The target is a GNAT family acetyltransferase from Bacteroidales.

Target sequence: METDLKFRPFRSPADPGWDEAWAIYQNSFPQKEIRSLEDHLQALSDPHYTADGIWSDGRLIGILYYWTAPEYVYIEHLAISPDLRGANMGSRVLEAFCRKAGRIVLEIDPPETEIAVRRLRFYERLGFVRNDYHYVHPSFQRPYEPHQLVLMSYPKAMTDEECRSFERFVRDPVLRYSCHGKKE

Starting binder sequence: MTRKEREAQELARAIVGLLRHLRERGMSEAELAEMIRASIAYIEKKGLSTEVFERRARREFGL

Backbone model:
Amino acid sequence: METDLKFRPFRSPADPGWDEAWAIYQNSFPQKEIRSLEDHLQALSDPHYTADGIWSDGRLIGILYYWTAPEYVYIEHLAISPDLRGANMGSRVLEAFCRKAGRIVLEIDPPETEIAVRRLRFYERLGFVRNDYHYVHPSFQRPYEPHQLVLMSYPKAMTDEECRSFERFVRDPVLRYSCHGKKE
Amino acid sequence: MTRKEREAQELARAIVGLLRHLRERGMSEAELAEMIRASIAYIEKKGLSTEVFERRARREFGL
Repeated sequence: METDLKFRPFRSPADPGWDEAWAIYQNSFPQKEIRSLEDHLQALSDPHYTADGIWSDGRLIGILYYWTAPEYVYIEHLAISPDLRGANMGSRVLEAFCRKAGRIVLEIDPPETEIAVRRLRFYERLGFVRNDYHYVHPSFQRPYEPHQLVLMSYPKAMTDEECRSFERFVRDPVLRYSCHGKKE
Repeated sequence: MTRKEREAQELARAIVGLLRHLRERGMSEAELAEMIRASIAYIEKKGLSTEVFERRARREFGL
């Protein structure tokens, strides 16, 4: 039996580990930063979106939900099961994924609190770079709550053009599967 | 241009671009007005002038 991490995509609620992954999703992020179940299920049908369960020794240990763009992977949500936090599992997962993906973009809260600073440092130690670009997210669920986020990229900084391209990618297709998408 | 003025310009650009996209997805005029008000409140909370955002929003959305 392999002892390494395995990333396995969820395709439907019938897949093994779905309920555990959904619980991790709901409990690891503020309500405004997650999709409703309906929007999440619709996002699964998008060819750019992958919702992986992270497995070790036959056990679901976390989630890694991401979008594949032409020149990078956008990590939308990464969370480790509460039972396994504090074992450097987050860095092990991210290191493995960085080697696979090659170029990654993600968002973090501005480093204005101790927790946010520690998260900035965490990503910097893993080779991510902070980008000085003004980026605003509307939230995935109502009410509309614009909030500034910091773009981090691996393994090197983004140009302004790359940041604007990322903004366009978030606007379409990522936000199509949110309270801001058409429901018809 | 000062640092705060530059920040206000860039934040206005980002928010107007976002609102343009959201409007294209079927937002009502009432919802747009509420989002503009929420955006103004957010810019004020950041300690920045709202004048650039308000001017750009008026130009963009006809309000």

All structures and binding effects described here were computed, not measured, and would need to be confirmed by experiment.

The first variant, L11V+R25K, made two conservative swaps in helix 1 of the binder. The old residues had no contacts that could be assigned, because the starting design could not be placed reliably on the target. Predicted binding was improved, and the variant became the current lead. V11 now lay against the target's H134, while K25 formed a salt bridge with the target's D172. Either contact might have helped to settle the helix, but the swaps came together and neither could be given the credit.

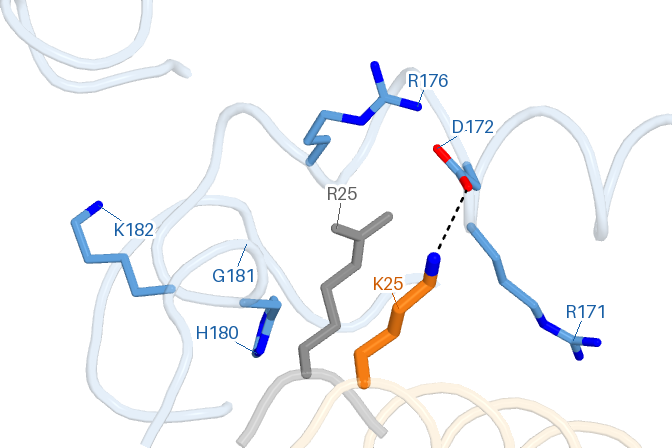
R25K is shown near target residues R171, D172, R176, H180, G181 and K182, with the old side chain in gray, the new one in orange and the target's residues in blue. Throughout, dashed lines are the polar contacts of just the one model drawn; the text counts only contacts that most of the models share.

The swap H21L replaced a helix 1 histidine that rested against the target's R171 and D172 and hydrogen-bonded to the backbone of R171. The modelled interaction got much weaker, and the current lead was kept. With L21, the binder no longer had a dependable placement. Leucine cannot hydrogen-bond through its side chain, and its forked shape differs from a flat histidine ring, so either lost polarity or a poorer fit may have been responsible.

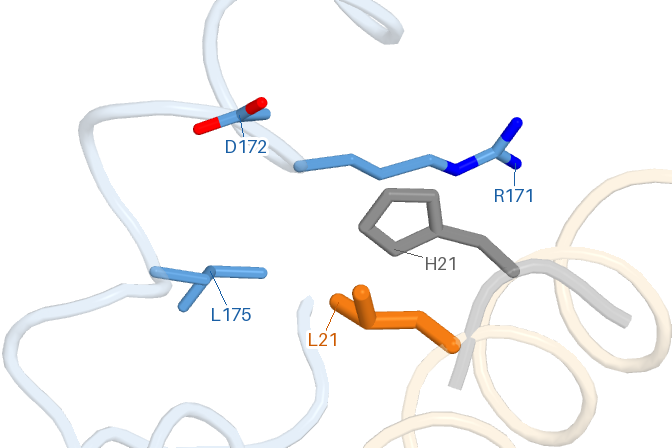
H21L is shown with target residues R171, D172 and L175.

One turn earlier in the same helix, L18A shortened a leucine that packed against the target's P138. This swap was predicted to be very harmful and was discarded. No reliable binding mode remained. A proline ring offers a small nonpolar surface for a leucine to cover, and alanine's methyl group was probably too short to hold the helix at this site.

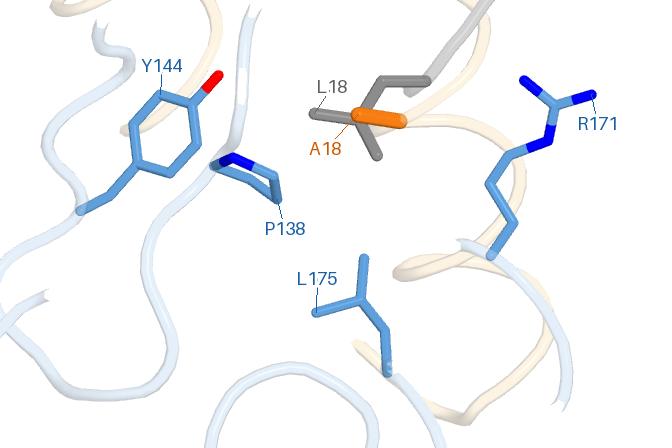
L18A is shown with target residues P138, Y144, R171 and L175.

L18R exchanged the same leucine, the partner of the target's P138, for a long, positively charged residue. Predicted binding was essentially unchanged, and the current lead retained L18. The binder had, however, adopted a different binding mode. R18 hydrogen-bonded to the target's S45 and to the backbones of its R11 and L44, and also lay against L44. The tie therefore compared two different arrangements, and it was no evidence that arginine suited the surface around P138.

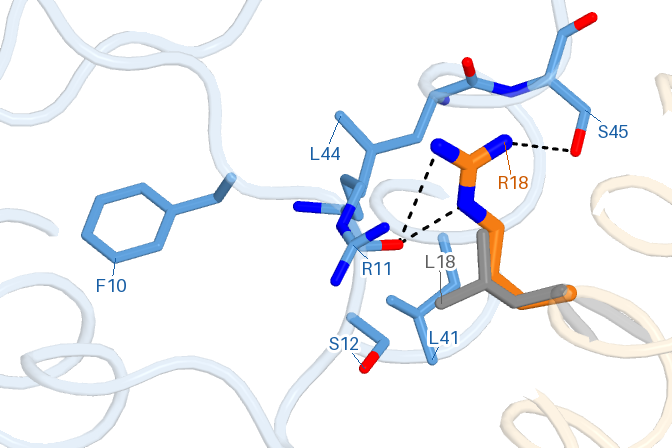
L18R is shown with target residues F10, R11, S12, L41, L44 and S45, with the old binder laid onto the new pose.

Near the start of helix 1, E7Y put an aromatic ring in place of a glutamate that leaned on the target's H134. The variant underperformed in silico and was set aside. Its position on the target was too uncertain to show any contacts for Y7. Tyrosine can stack on histidine, but here its bulk or the loss of the negative charge may have outweighed any such benefit.

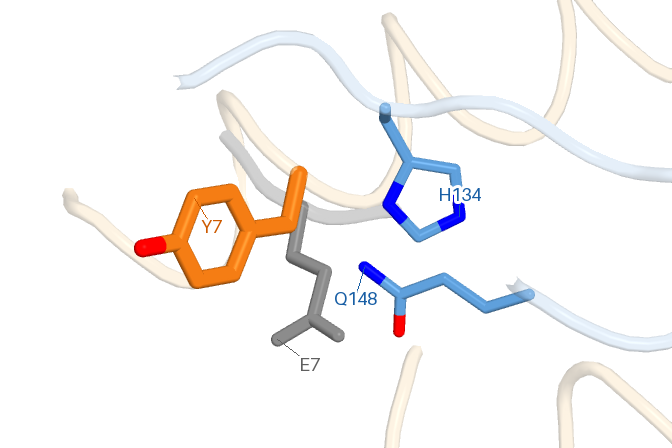
E7Y is shown with target residues H134 and Q148.

K25E reversed the charge of the helix 1 lysine that formed a salt bridge with the target's D172. The swap was expected to enhance affinity greatly, and this variant took over as the current lead. The salt bridge was gone, and E25 only brushed the target's H180 and K182. Such light contacts hardly explained so large a gain. One possibility was that a positive charge sat poorly near the target's basic R176 and K182, so that removing it was worth more than pairing it with D172.

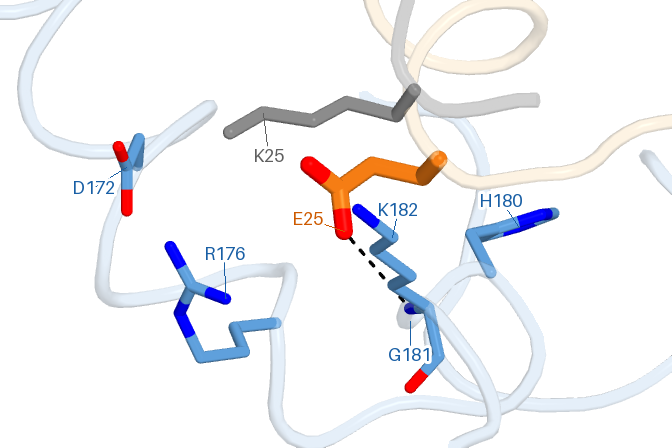
K25E is shown with target residues D172, R176, H180, G181 and K182.

The variant L18W+Y42R altered both interface helices. In helix 1, L18 packed against the target's P138. In helix 2, Y42 lay across the target's P146 and H147 and hydrogen-bonded to the backbone of Q148. Predicted binding was sharply reduced, so neither swap was carried forward. The complex lost its well-defined arrangement. Tryptophan may have been too large for the space beside P138, and arginine may have been a poor substitute for a ring lying on the target's loop, but the two effects could not be separated.

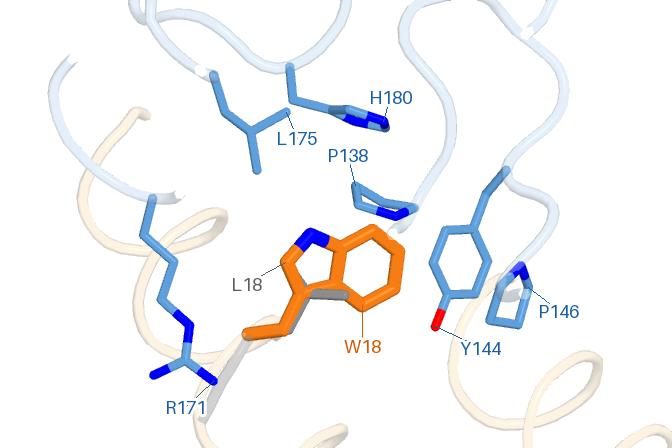
L18W is shown with target residues P138, Y144, P146, R171, L175 and H180, with the variant laid onto the earlier design's pose.

In helix 2, A38D introduced a carboxylate where an alanine sat against the target's Y144. The modelled interaction got stronger, making this variant the current lead. D38 still touched Y144, and the binder's V11 gained a contact with the target's Q148. The aspartate made no new salt bridge or hydrogen bond, so the benefit may have come from a small adjustment in how the helices were seated. Both residues tried here were short, which plausibly allowed a close approach to the tyrosine.

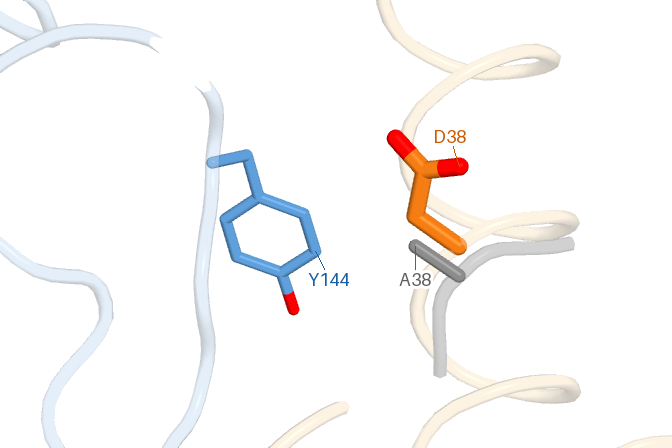
A38D is shown with target residue Y144.

H21I returned to the helix 1 histidine, which at this stage packed on the target's R171 and hydrogen-bonded to its backbone. Isoleucine was expected to reduce affinity substantially and was not adopted. I21 kept the packing against R171 but could not make the hydrogen bond. Changes also spread along the helix: the binder's V11 traded the target's Q148 for H134, and the binder's I15 lost touch with the target's V136. This suggested that the fit at position 21 influenced the seating of the whole helix.

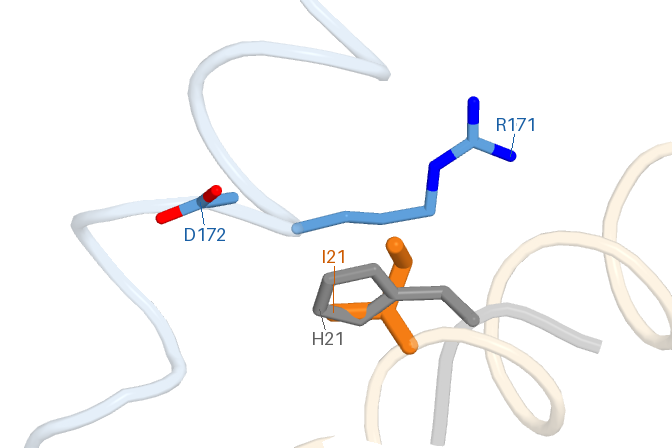
H21I is shown with target residues R171 and D172.

V11L+H21V+D38A restored two starting residues and placed valine at position 21. Beforehand, V11 touched the target's Q148, H21 packed on R171 and hydrogen-bonded to its backbone, and D38 rested on Y144. The combination outperformed the current lead in silico and replaced it.

The binder shifted on the target. L11 only grazed V136 and Q148, V21 packed against R171, and A38 contacted both Y144 and P146. Elsewhere, the binder's A14 met the target's H134 and its L18 reached V136. The binder's R13 gave up hydrogen bonds to the target's Y133 and the H134 backbone, while its E7 left H134 and came close to the like-charged E112. The hydrogen bond from position 21 was evidently dispensable in this arrangement. Valine, being smaller than leucine or isoleucine, may have fitted where they did not, although the gain belonged to the three swaps together.

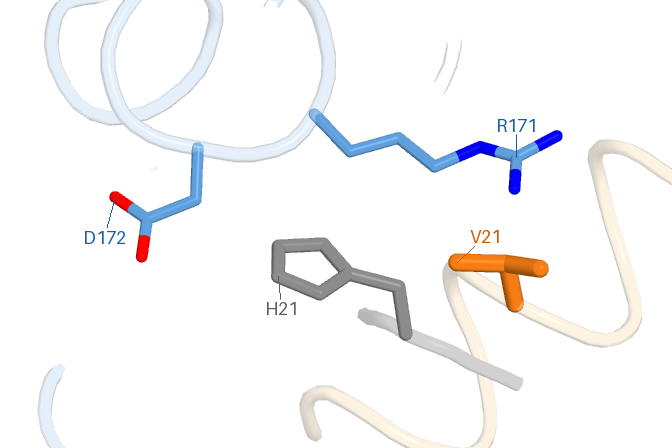
H21V is shown with target residues R171 and D172.

E10K+V21R+E31R put three basic side chains at the interface. In helix 1, E10 had lain against the target's H134 and V21 against R171, while E31 in helix 2 had formed a salt bridge with R142. The set was predicted to be highly harmful, and the current lead stood. The binder took up a different binding mode, with K10 touching the target's E38 and R31 lacking a consistent partner. R21 packed on the target's S45 and P47 and hydrogen-bonded to the backbones of L44, S45 and D46. Repulsion from the target's R171 and R142 probably disfavored the previous site, though no single swap could be blamed.

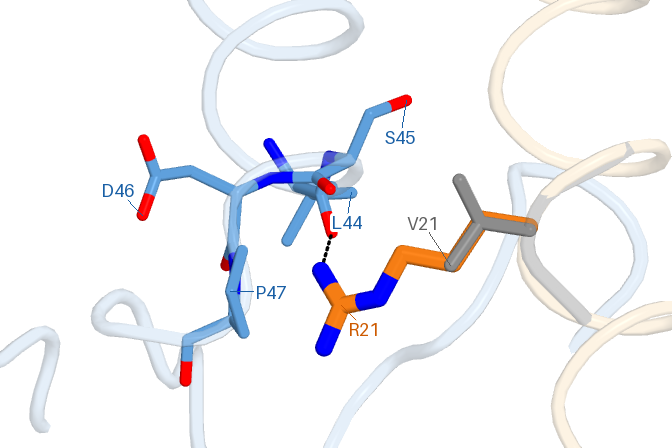
V21R is shown with target residues L44, S45, D46 and P47, with the old binder laid onto the new pose.

R13W replaced a helix 1 arginine that, since the binder's shift, had made no lasting contact with the target. The variant underperformed by a wide margin in silico and was dropped. W13 found no stable partner either. The binder's A14 lost the target's H134, while its E31 and M35 gained contacts with the target's Y144 and P138, respectively. The bulky ring may have disturbed the helices indirectly, but the contacts did not establish a cause.

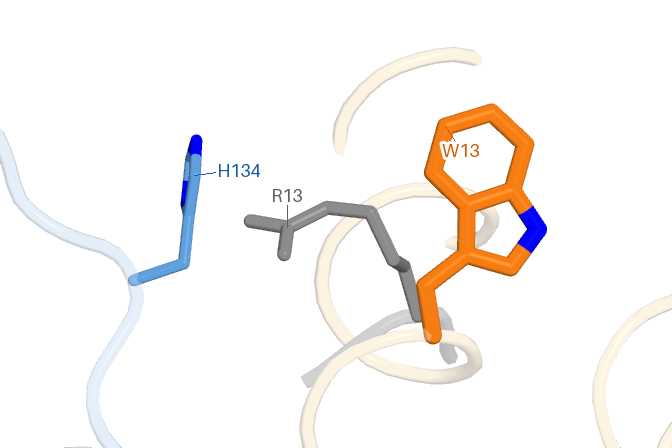
R13W is shown with target residue H134.

R13Q tested a neutral, polar residue in place of the same unengaged arginine. This swap was predicted to be harmless but brought no clear gain, so R13 stayed. Q13 likewise made no persistent contact with the target. The position apparently did not need a positive charge, and a flexible polar side chain served about equally well.

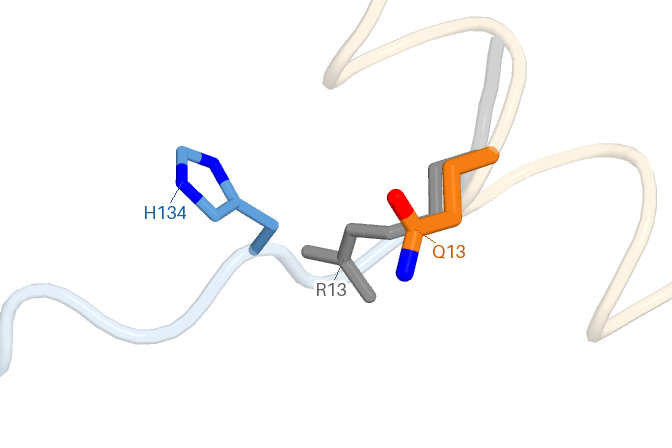
R13Q is shown with target residue H134.

E25G removed the side chain of a helix 1 glutamate that by now only skimmed the target's R171. The modelled interaction stayed about as strong, and the current lead kept E25. G25 made just a glancing contact with the target's K182. Since glycine could stand in for glutamate, the earlier gain from K25E probably owed more to losing the lysine than to any bond made by the acid.

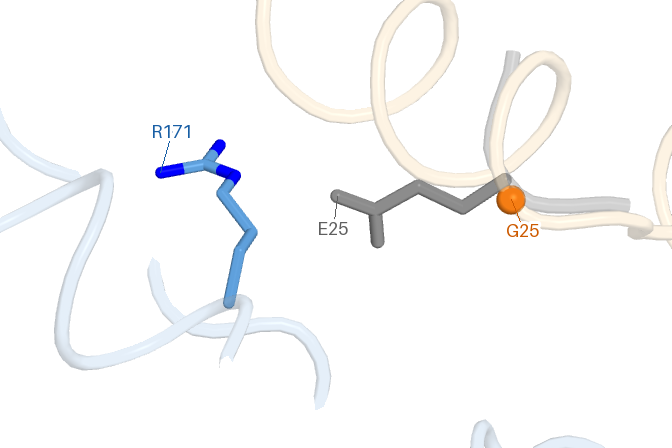
E25G is shown with target residue R171.

R13E+A14I+E34D combined a charge reversal, an enlargement and a shortening. In helix 1, R13 had no regular partner and A14 sat against the target's H134. In helix 2, E34 formed a salt bridge with the target's R142 and packed on Y144. Predicted binding was greatly reduced, and the variant was rejected. I14 touched both H134 and V136, but neither E13 nor D34 engaged the target consistently. The binder's E10 lost H134, and its E7 moved away from the target's E112. Aspartate, one methylene shorter than glutamate, may have been unable to reach R142, and isoleucine may have pushed helix 1 outward. Their separate contributions remained unknown.

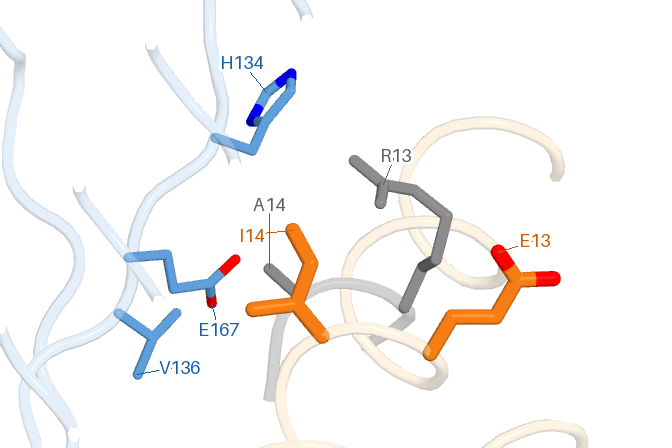
A14I and R13E are shown with target residues H134, V136 and E167.

The best design overall was the lead established by V11L+H21V+D38A. It differed from the start only by H21V+R25E, yet it had a confidently modelled interface and far better predicted binding.

Final binder sequence: MTRKEREAQELARAIVGLLRVLREEGMSEAELAEMIRASIAYIEKKGLSTEVFERRARREFGL

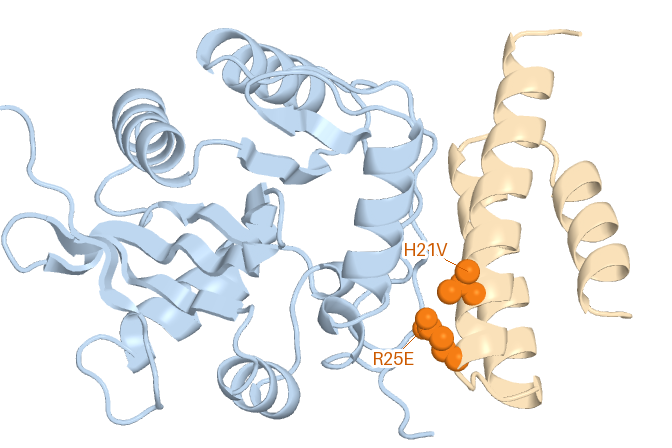
The whole final complex is shown with the target in pale blue, the binder in pale orange and the side chains that differ from the start as orange spheres.

The predictions favored a binder that laid two helices against the target's loop from H134 to Q148, with further support at R171 and H180. On binder helix 1, E10 and a small A14 met H134, while the aliphatic I15 and L18 covered V136, with L18 also reaching P138. A compact V21 rested on R171, and L22 on H180. On helix 2, the long acidic side chains of E31 and E34 paired with the target's R142, and M35 and a short residue at 38 fitted against Y144 and P146. The ring of the binder's Y42 lay along the target's P146 to Q148, and its K46 paired with E112 and hydrogen-bonded to Q148.

Binder position 13 tolerated arginine or glutamine, and position 25 glutamate or glycine. The predictions argued against lysine at 25, aromatic bulk at 7 or 13, alanine at 18, and leucine or isoleucine at 21, while arginine at 18 led to a different binding mode. Less certainly, because these swaps were tested only in groups, they discouraged basic residues at 10, 21 and 31, larger side chains at 14 and 18, a shorter acid at 34, and loss of the tyrosine at 42.